Side-chain changes in a minibinder against a DinB-like protein

The target is a DinB-like domain-containing protein from Vibrionaceae.

Target sequence: MSLQTSSINIAKPHGIAHPMLKGNLEGIEQAITLLERLNDEQYIYVASPYVQSSIGSHLRHIIDMYFSLMGHTKHQDLVNYDQRRRGAQVETCRETGLQELQLIKTWLLCLSKDELQATLTIQSETSIYQQHVCEITSSLQRELLFVSSHTTHHFAVMRVTAVVCNIETDGIFSYAPATASYLRSLG

Starting minibinder sequence: SERDPNGDTPRERIANAPYDRFLDWVESKLDKASEEEKASVRWLAKNASPRIRRRARDVLRQIAEAQ

The two are predicted to dock like this:
């Protein structure tokens, strides 16, 4: 069962998200478009040996980062991007991925300027050779820029699977905004 | 066994968590809920898991009272 993604989108594109969220929304829309072009088998396919994870696995990671930011002040939670939902159906169920992406899209479209300026604390591991954890003060808007940039990394890996499966993507799928602008200036 | 305070099993907690997070956020701004937020909550009230459907209906009632 899918969210009625098109009716939700149609009903509410009037809302103009804060301009700094344009990259986040573009990334979410690129993810939705990709998932609409996949079948369920392609969603879980691992294009070994070129990649080690499916599109579904990468998408779960992206989605988990967004949900870590959602509602943080009400829960008084530390934001920890390294905390993962083990066993979540979003990794293997394409329809669940579409549903969760639509929730994130609604959230991004409806965030206020005041909410974007909210202070939050990021808990993160800082070493690959030993466990070392730190806490850093940040803001929701700064973290949304980080998540948008990190999404580009996941899209680059997901594109490998899309190519192997002969799924059409536009020519700028997985490009950072600055890279896309640079490429446009060359033409 | 291991049900949480909402009555969810561990599997249900994982499945419901995104929707609970979204509804928590809507509850933090009831008087300012946009038409798109309300449409999303109405969709959850009709289509989500049983507990999330019940919660979404309560959130809609709270929005109506706040606005």
């Amino acid at each position: 069962m899918s969210l009625q993604t098109s009716s939700i989108n149609i009903a509410k594109p009037h809302g103009i998200a804060h301009p700094m969220l344009k990259g986040n929304l573009e990334g979410i829309e690129q993810a939705i478009t990709l998932l609409e072009r996949l079948n369920d088998e392609q969603y879980i396919y691992v294009a070994s040996p070129y990649v080690q994870s499916s599109i579904g696995s990468h998408l779960r990671h992206i989605i988990d980062m967004y949900f870590s930011l959602m509602g943080h002040t009400k829960h008084q939670d530390l934001v920890n991007y390294d905390q993962r939902r083990r066993g979540a159906q979003v990794e293997t169920c394409r329809e669940t991925g579409l549903q969760e992406l639509q929730l994130i899209k609604t959230w991004l479209l409806c965030l206020s300027k005041d909410e974007l300026q909210a202070t939050l604390t990021i808990q993160s591991e800082t070493s690959i050779y030993q466990q070392h954890v730190c806490e850093i003060t940040s803001s929701l808007q700064r973290e949304l820029l980080f998540v948008s940039s990190h999404t580009t990394h996941h899209f680059a890996v997901m594109r490998v699977t899309a190519v192997v499966c002969n799924i059409e993507t536009d020519g700028i799928f997985s490009y950072a905004p600055a890279t896309a602008s640079y490429l446009r200036s060359l033409g | 066994s291991e049900r949480d305070p909402n009555g969810d099993t561990p599997r249900e907690r994982i499945a419901n968590a995104p929707y609970d997070r979204f509804l928590d956020w809507v509850e933090s701004k009831l008087d300012k809920a946009s038409e798109e937020e309300k449409a999303s909550v109405r969709w959850l009230a009709k289509n989500a898991s049983p507990r999330i459907r019940r919660r979404a209906r309560d959130v809609l009632r709270q929005i109506a009272e706040a606005q």

All structures and binding outcomes here are computed predictions, not measurements.

The first step is S28F, in the binder's first helix. Should this change be made, recognition of the target is predicted to deteriorate. The serine has no lasting contact with the target, while the phenylalanine reaches target T73. However, binder W25 loses its hydrogen bond to target E115, so the ring may disturb a useful neighbor. The starting design remains the incumbent, the best design so far.

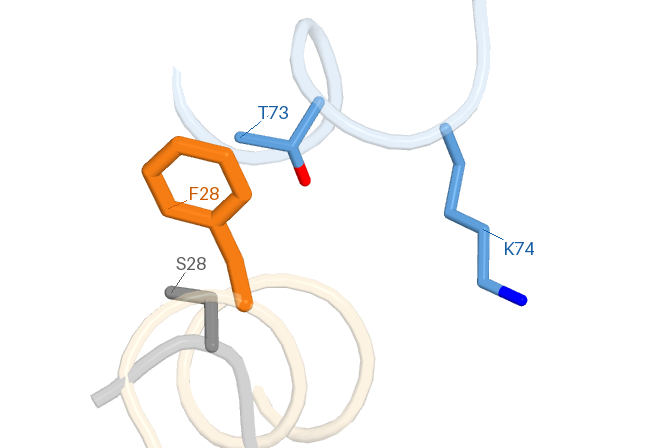
S28F beside target T73 and K74, with the old side chain in gray, the new one in orange and target residues in blue. Throughout, dashed lines are the polar contacts of just the one model drawn; the text counts only contacts that most of the models share.

With Y19T in place, the modelled binder engages the target far worse than the incumbent does. The tyrosine, also in the first helix, rests against target L103, which threonine only grazes. Binder R21 gains a hydrogen bond to the backbone of target F67, but the bond from binder W25 to target E115 disappears again. Either loss could contribute, and the change is dropped.

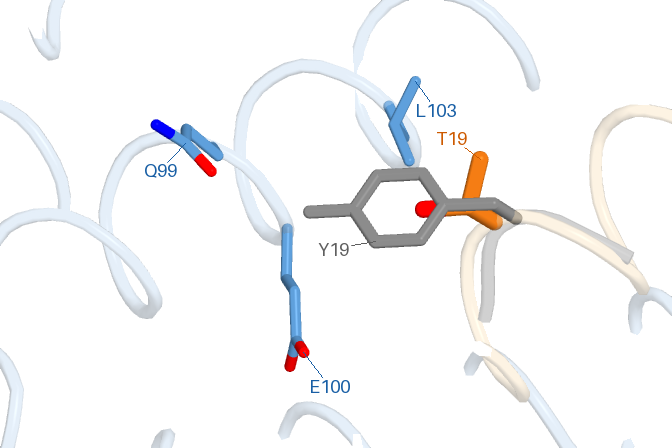
Y19T with target Q99, E100 and L103.

One would expect the I14D variant to bind about as tightly as the incumbent. Aspartate keeps this first-helix position against target A88 and adds a hydrogen bond to the backbone of target Q89. Meanwhile, binder K29 loses its bond to the backbone of target C110. Gain and loss may cancel, and isoleucine stays.

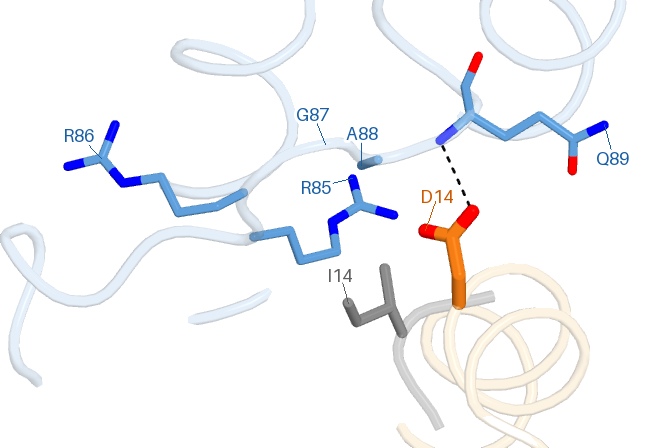
I14D with target residues R85 through Q89.

Modelling W43F, in the second helix, suggests essentially unchanged binding. The tryptophan lies against target L3, whereas the smaller phenylalanine just brushes target Q99. The L3 contact seems to count for little, and the incumbent stands.

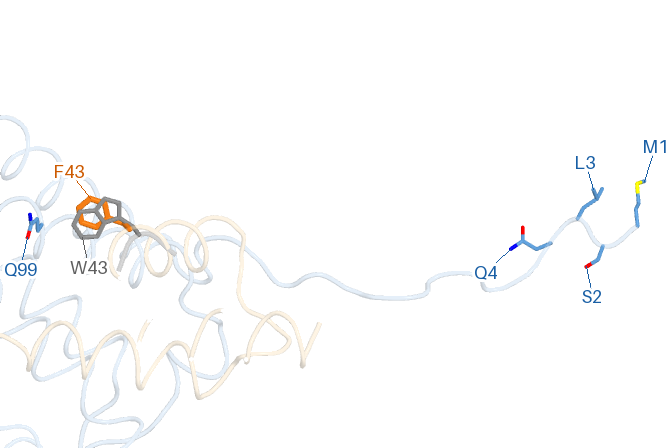
W43F with target M1 through Q4, and Q99.

Should F22I be made, predicted recognition of the target deteriorates sharply. From the first helix, the phenylalanine sits among target M70, L103 and T106. Isoleucine keeps M70 and T106 but exchanges L103 for target W107, and the binder docks differently. A broad, flat ring probably fills this largely nonpolar patch in a way that a shorter, branched side chain cannot. Phenylalanine is retained.

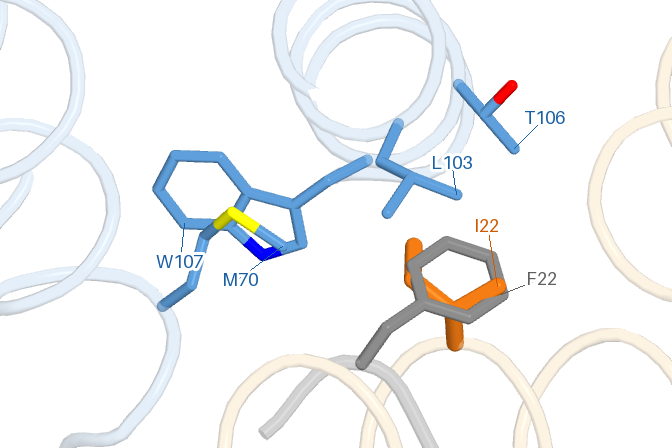
F22I among target M70, L103, T106 and W107.

With S40L in the second helix, the target is predicted to be engaged far worse than by the incumbent. Serine hydrogen-bonds to target T106. Leucine's side chain cannot, and it leans on target Q102 and L103 instead. The binder shifts, its Y19 gaining a hydrogen bond to target E100 and its W43 meeting target T96. In exchange, binder I14 leaves target A88, binder P18 leaves target E100, and binder W25 loses its bond to target E115. Replacing a polar contact with nonpolar bulk plausibly unseats the interface, and the change is dropped.

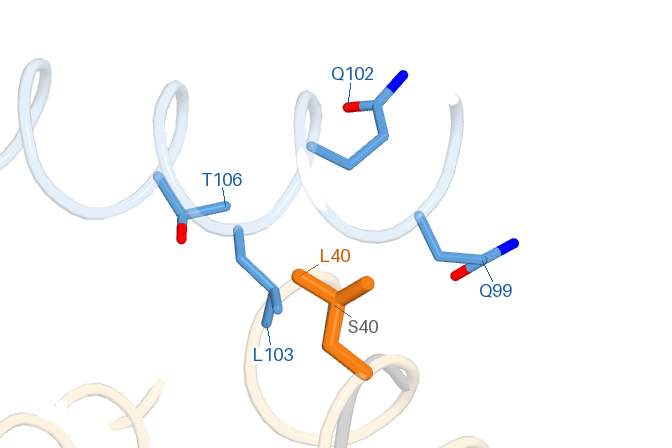
S40L with target Q99, Q102, L103 and T106, the old binder overlaid on the new pose.

One would expect the E37A variant to bind more tightly than the incumbent. The second-helix glutamate lies against target C110, while alanine makes only glancing contact with target T106. No new interaction explains the gain. One possibility is that a charged group is costly here, partly shielded from water with no opposite charge to pair with. E37A is carried forward.

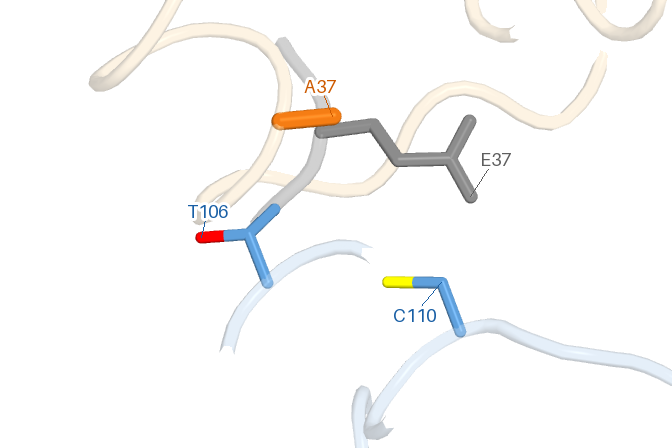
E37A with target T106 and C110.

Modelling Y19S on this new incumbent suggests better binding. With E37A present, the tyrosine touches target E100 and L103 and hydrogen-bonds to E100. Serine gives up nearly all of this, hardly reaching L103, so the contacts do not explain the result. Nor can the earlier Y19T outcome mean that the ring is always required. Those two steps differ in both the replacement and the background, and either could matter. Y19S joins E37A.

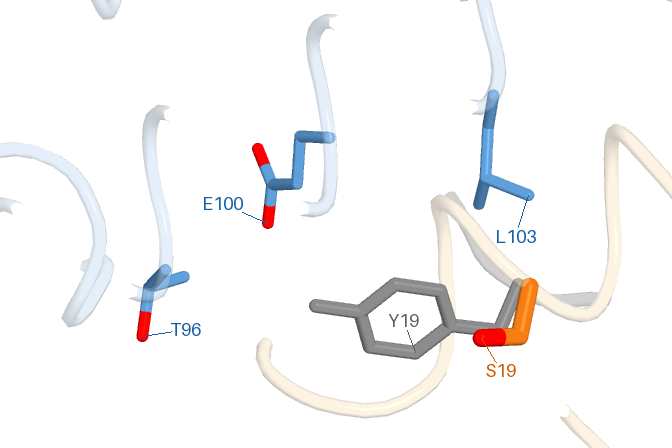
Y19S with target T96, E100 and L103.

Should R21I be added, recognition of the target is predicted to improve. The first-helix arginine lies along target F67 and M70 and hydrogen-bonds to the M70 backbone. Isoleucine keeps both neighbors without that bond, and the salt bridge from binder E27 to target K74 also goes. A compact hydrocarbon side chain may suit these two nonpolar residues well enough to outweigh the polar losses. The incumbent now carries E37A, Y19S and R21I.

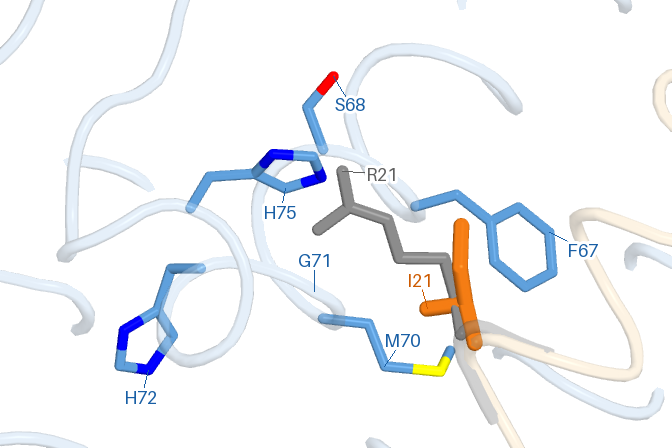
R21I with target F67, S68, M70, G71, H72 and H75.

With D24E in place, the modelled binder engages the target about as well as the incumbent. Both acids reach from the first helix to target K74, and the longer glutamate also forms a salt bridge with it. Ion pairs often repay little more than the cost of drawing their charges away from water, which may be the case here. Aspartate stays.

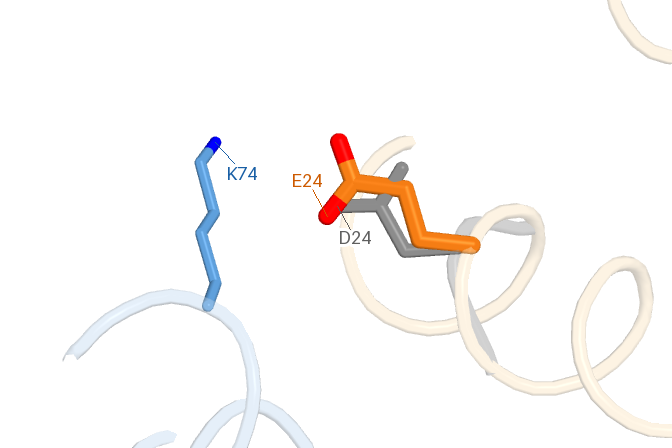
D24E beside target K74.

One would expect the W43T variant to bind roughly as tightly as the incumbent. The tryptophan now rests on target Q99, and threonine finds no consistent partner. Elsewhere, binder L44 settles against target L103, while binder K29 loses its hydrogen bond to the backbone of target C110. Together with W43F, this suggests that the large ring is dispensable, though the change is not adopted.

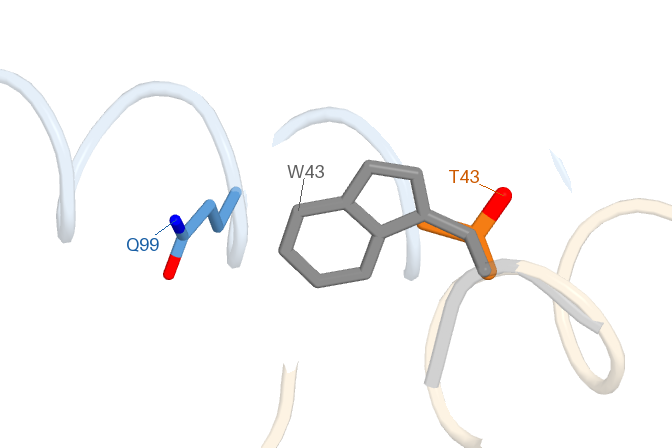
W43T beside target Q99.

Modelling W25Y suggests much the same binding. The first-helix tryptophan lies against target W107 and C110 and hydrogen-bonds to target E115. Tyrosine preserves all of this and adds close contact with target L111 and E115. Each side chain pairs an aromatic face with a hydrogen-bond donor, which likely lets one stand in for the other. The incumbent keeps tryptophan.

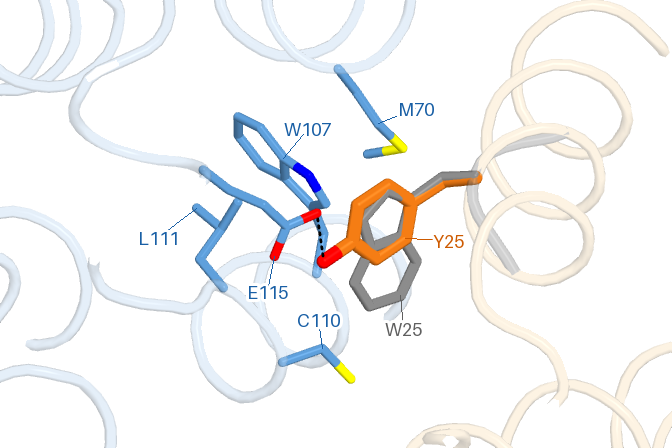
W25Y with target M70, W107, C110, L111 and E115.

Should S40Q be made, recognition of the target is expected to continue largely unaltered. Like serine, glutamine touches target T106 and hydrogen-bonds to it. It also reaches target L103, as does binder L44 in this variant. A larger residue can therefore fit, hinting that leucine's trouble lies in its branched shape or missing polar group, although that step uses an earlier background. Serine stays.

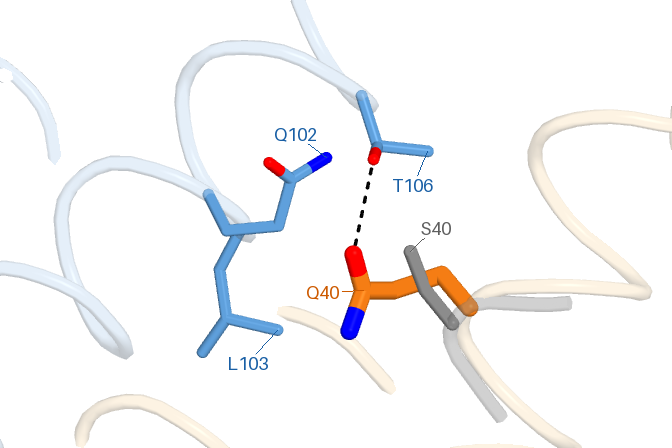
S40Q with target Q102, L103 and T106.

With S34Y in a binder loop, predicted engagement of the target is on a par with the incumbent's. Serine only skims target C110, whereas tyrosine spreads across target P13, H14, G15 and C110. Next door, binder E35 gains contact with target K12 and a backbone-to-backbone hydrogen bond with target P13. The contacts do not explain why this wider footprint brings no benefit, and the change is left out.

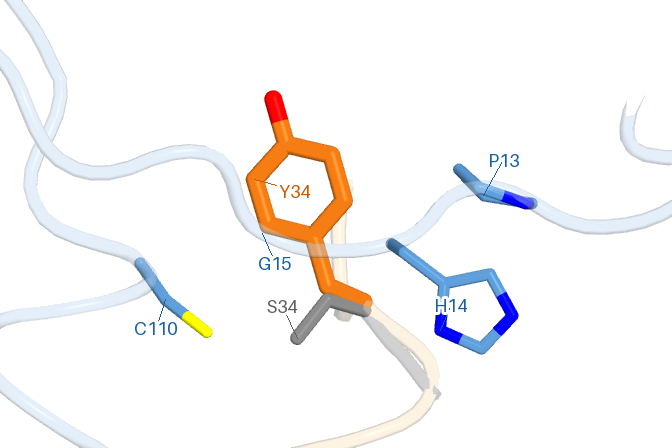
S34Y with target P13, H14, G15 and C110.

One would expect the P18I variant to bind more weakly than the incumbent. The first-helix proline nestles against target F67 and E100, and isoleucine keeps both while adding target I104. Binder A17 also meets target F67, binder I21 meets target G71, and binder D24 forms a salt bridge with target K74. These gains do not account for the decline. Perhaps proline's compact, rigid ring helps set the local shape of the helix. Proline is retained.

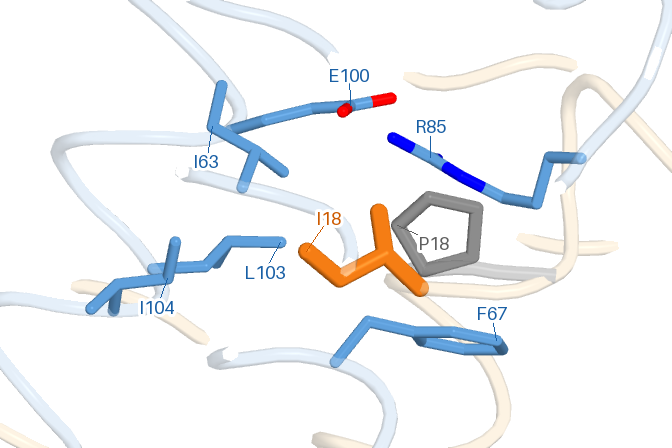
P18I among target I63, F67, R85, E100, L103 and I104.

Modelling I14V suggests no real difference in binding. Valine maintains the isoleucine's contact with target A88 and also touches target R85. As with I14D, this position facing a target loop appears tolerant, and the incumbent stands.

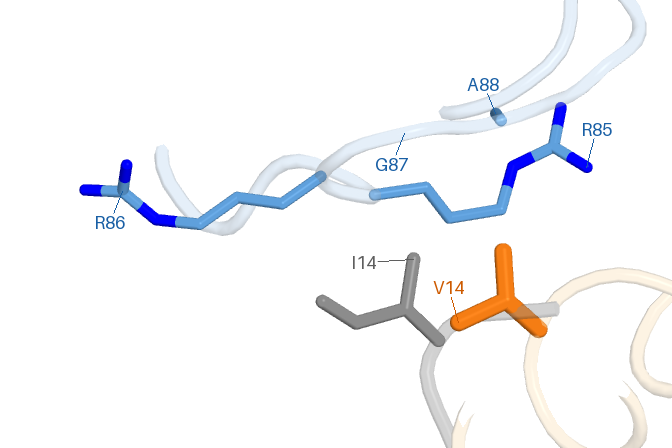
I14V with target R85, R86, G87 and A88.

The best design overall combines Y19S, R21I and E37A. It is predicted to bind far better than the starting design, and its interface is modelled with confidence.

Final sequence: SERDPNGDTPRERIANAPSDIFLDWVESKLDKASEEAKASVRWLAKNASPRIRRRARDVLRQIAEAQ

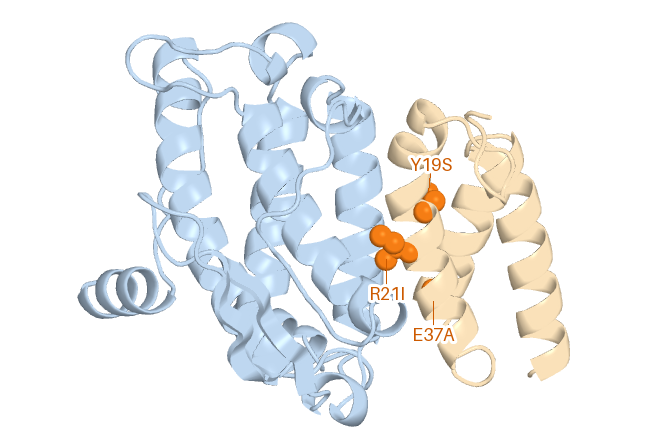
The whole final complex, with the target in pale blue, the binder in pale orange and the side chains from Y19S, R21I and E37A as orange spheres.

The predictions favor a binder whose first helix lays well-fitted nonpolar side chains across the target's helices. That means proline at 18 against target F67 and E100, isoleucine at 21 against target F67 and M70, and phenylalanine at 22 among target M70, L103 and T106. Binder position 25 suits an aromatic residue that can cover target W107 and C110 while hydrogen-bonding to target E115, which also forms a salt bridge with binder K29. On the second helix, the models favor a hydrogen-bonding residue at 40, serine or glutamine, facing target T106, and alanine over glutamate at 37. With that alanine present, they prefer serine to tyrosine at 19.

The changes to avoid, at least in the backgrounds modelled, are isoleucine at binder position 18 or 22, threonine at 19, phenylalanine at 28 and leucine at 40. Binder positions 14, 24, 34 and 43 tolerate the replacements tried. Extra contacts alone are a poor guide on this target, where each change that improves predicted binding makes a side chain smaller.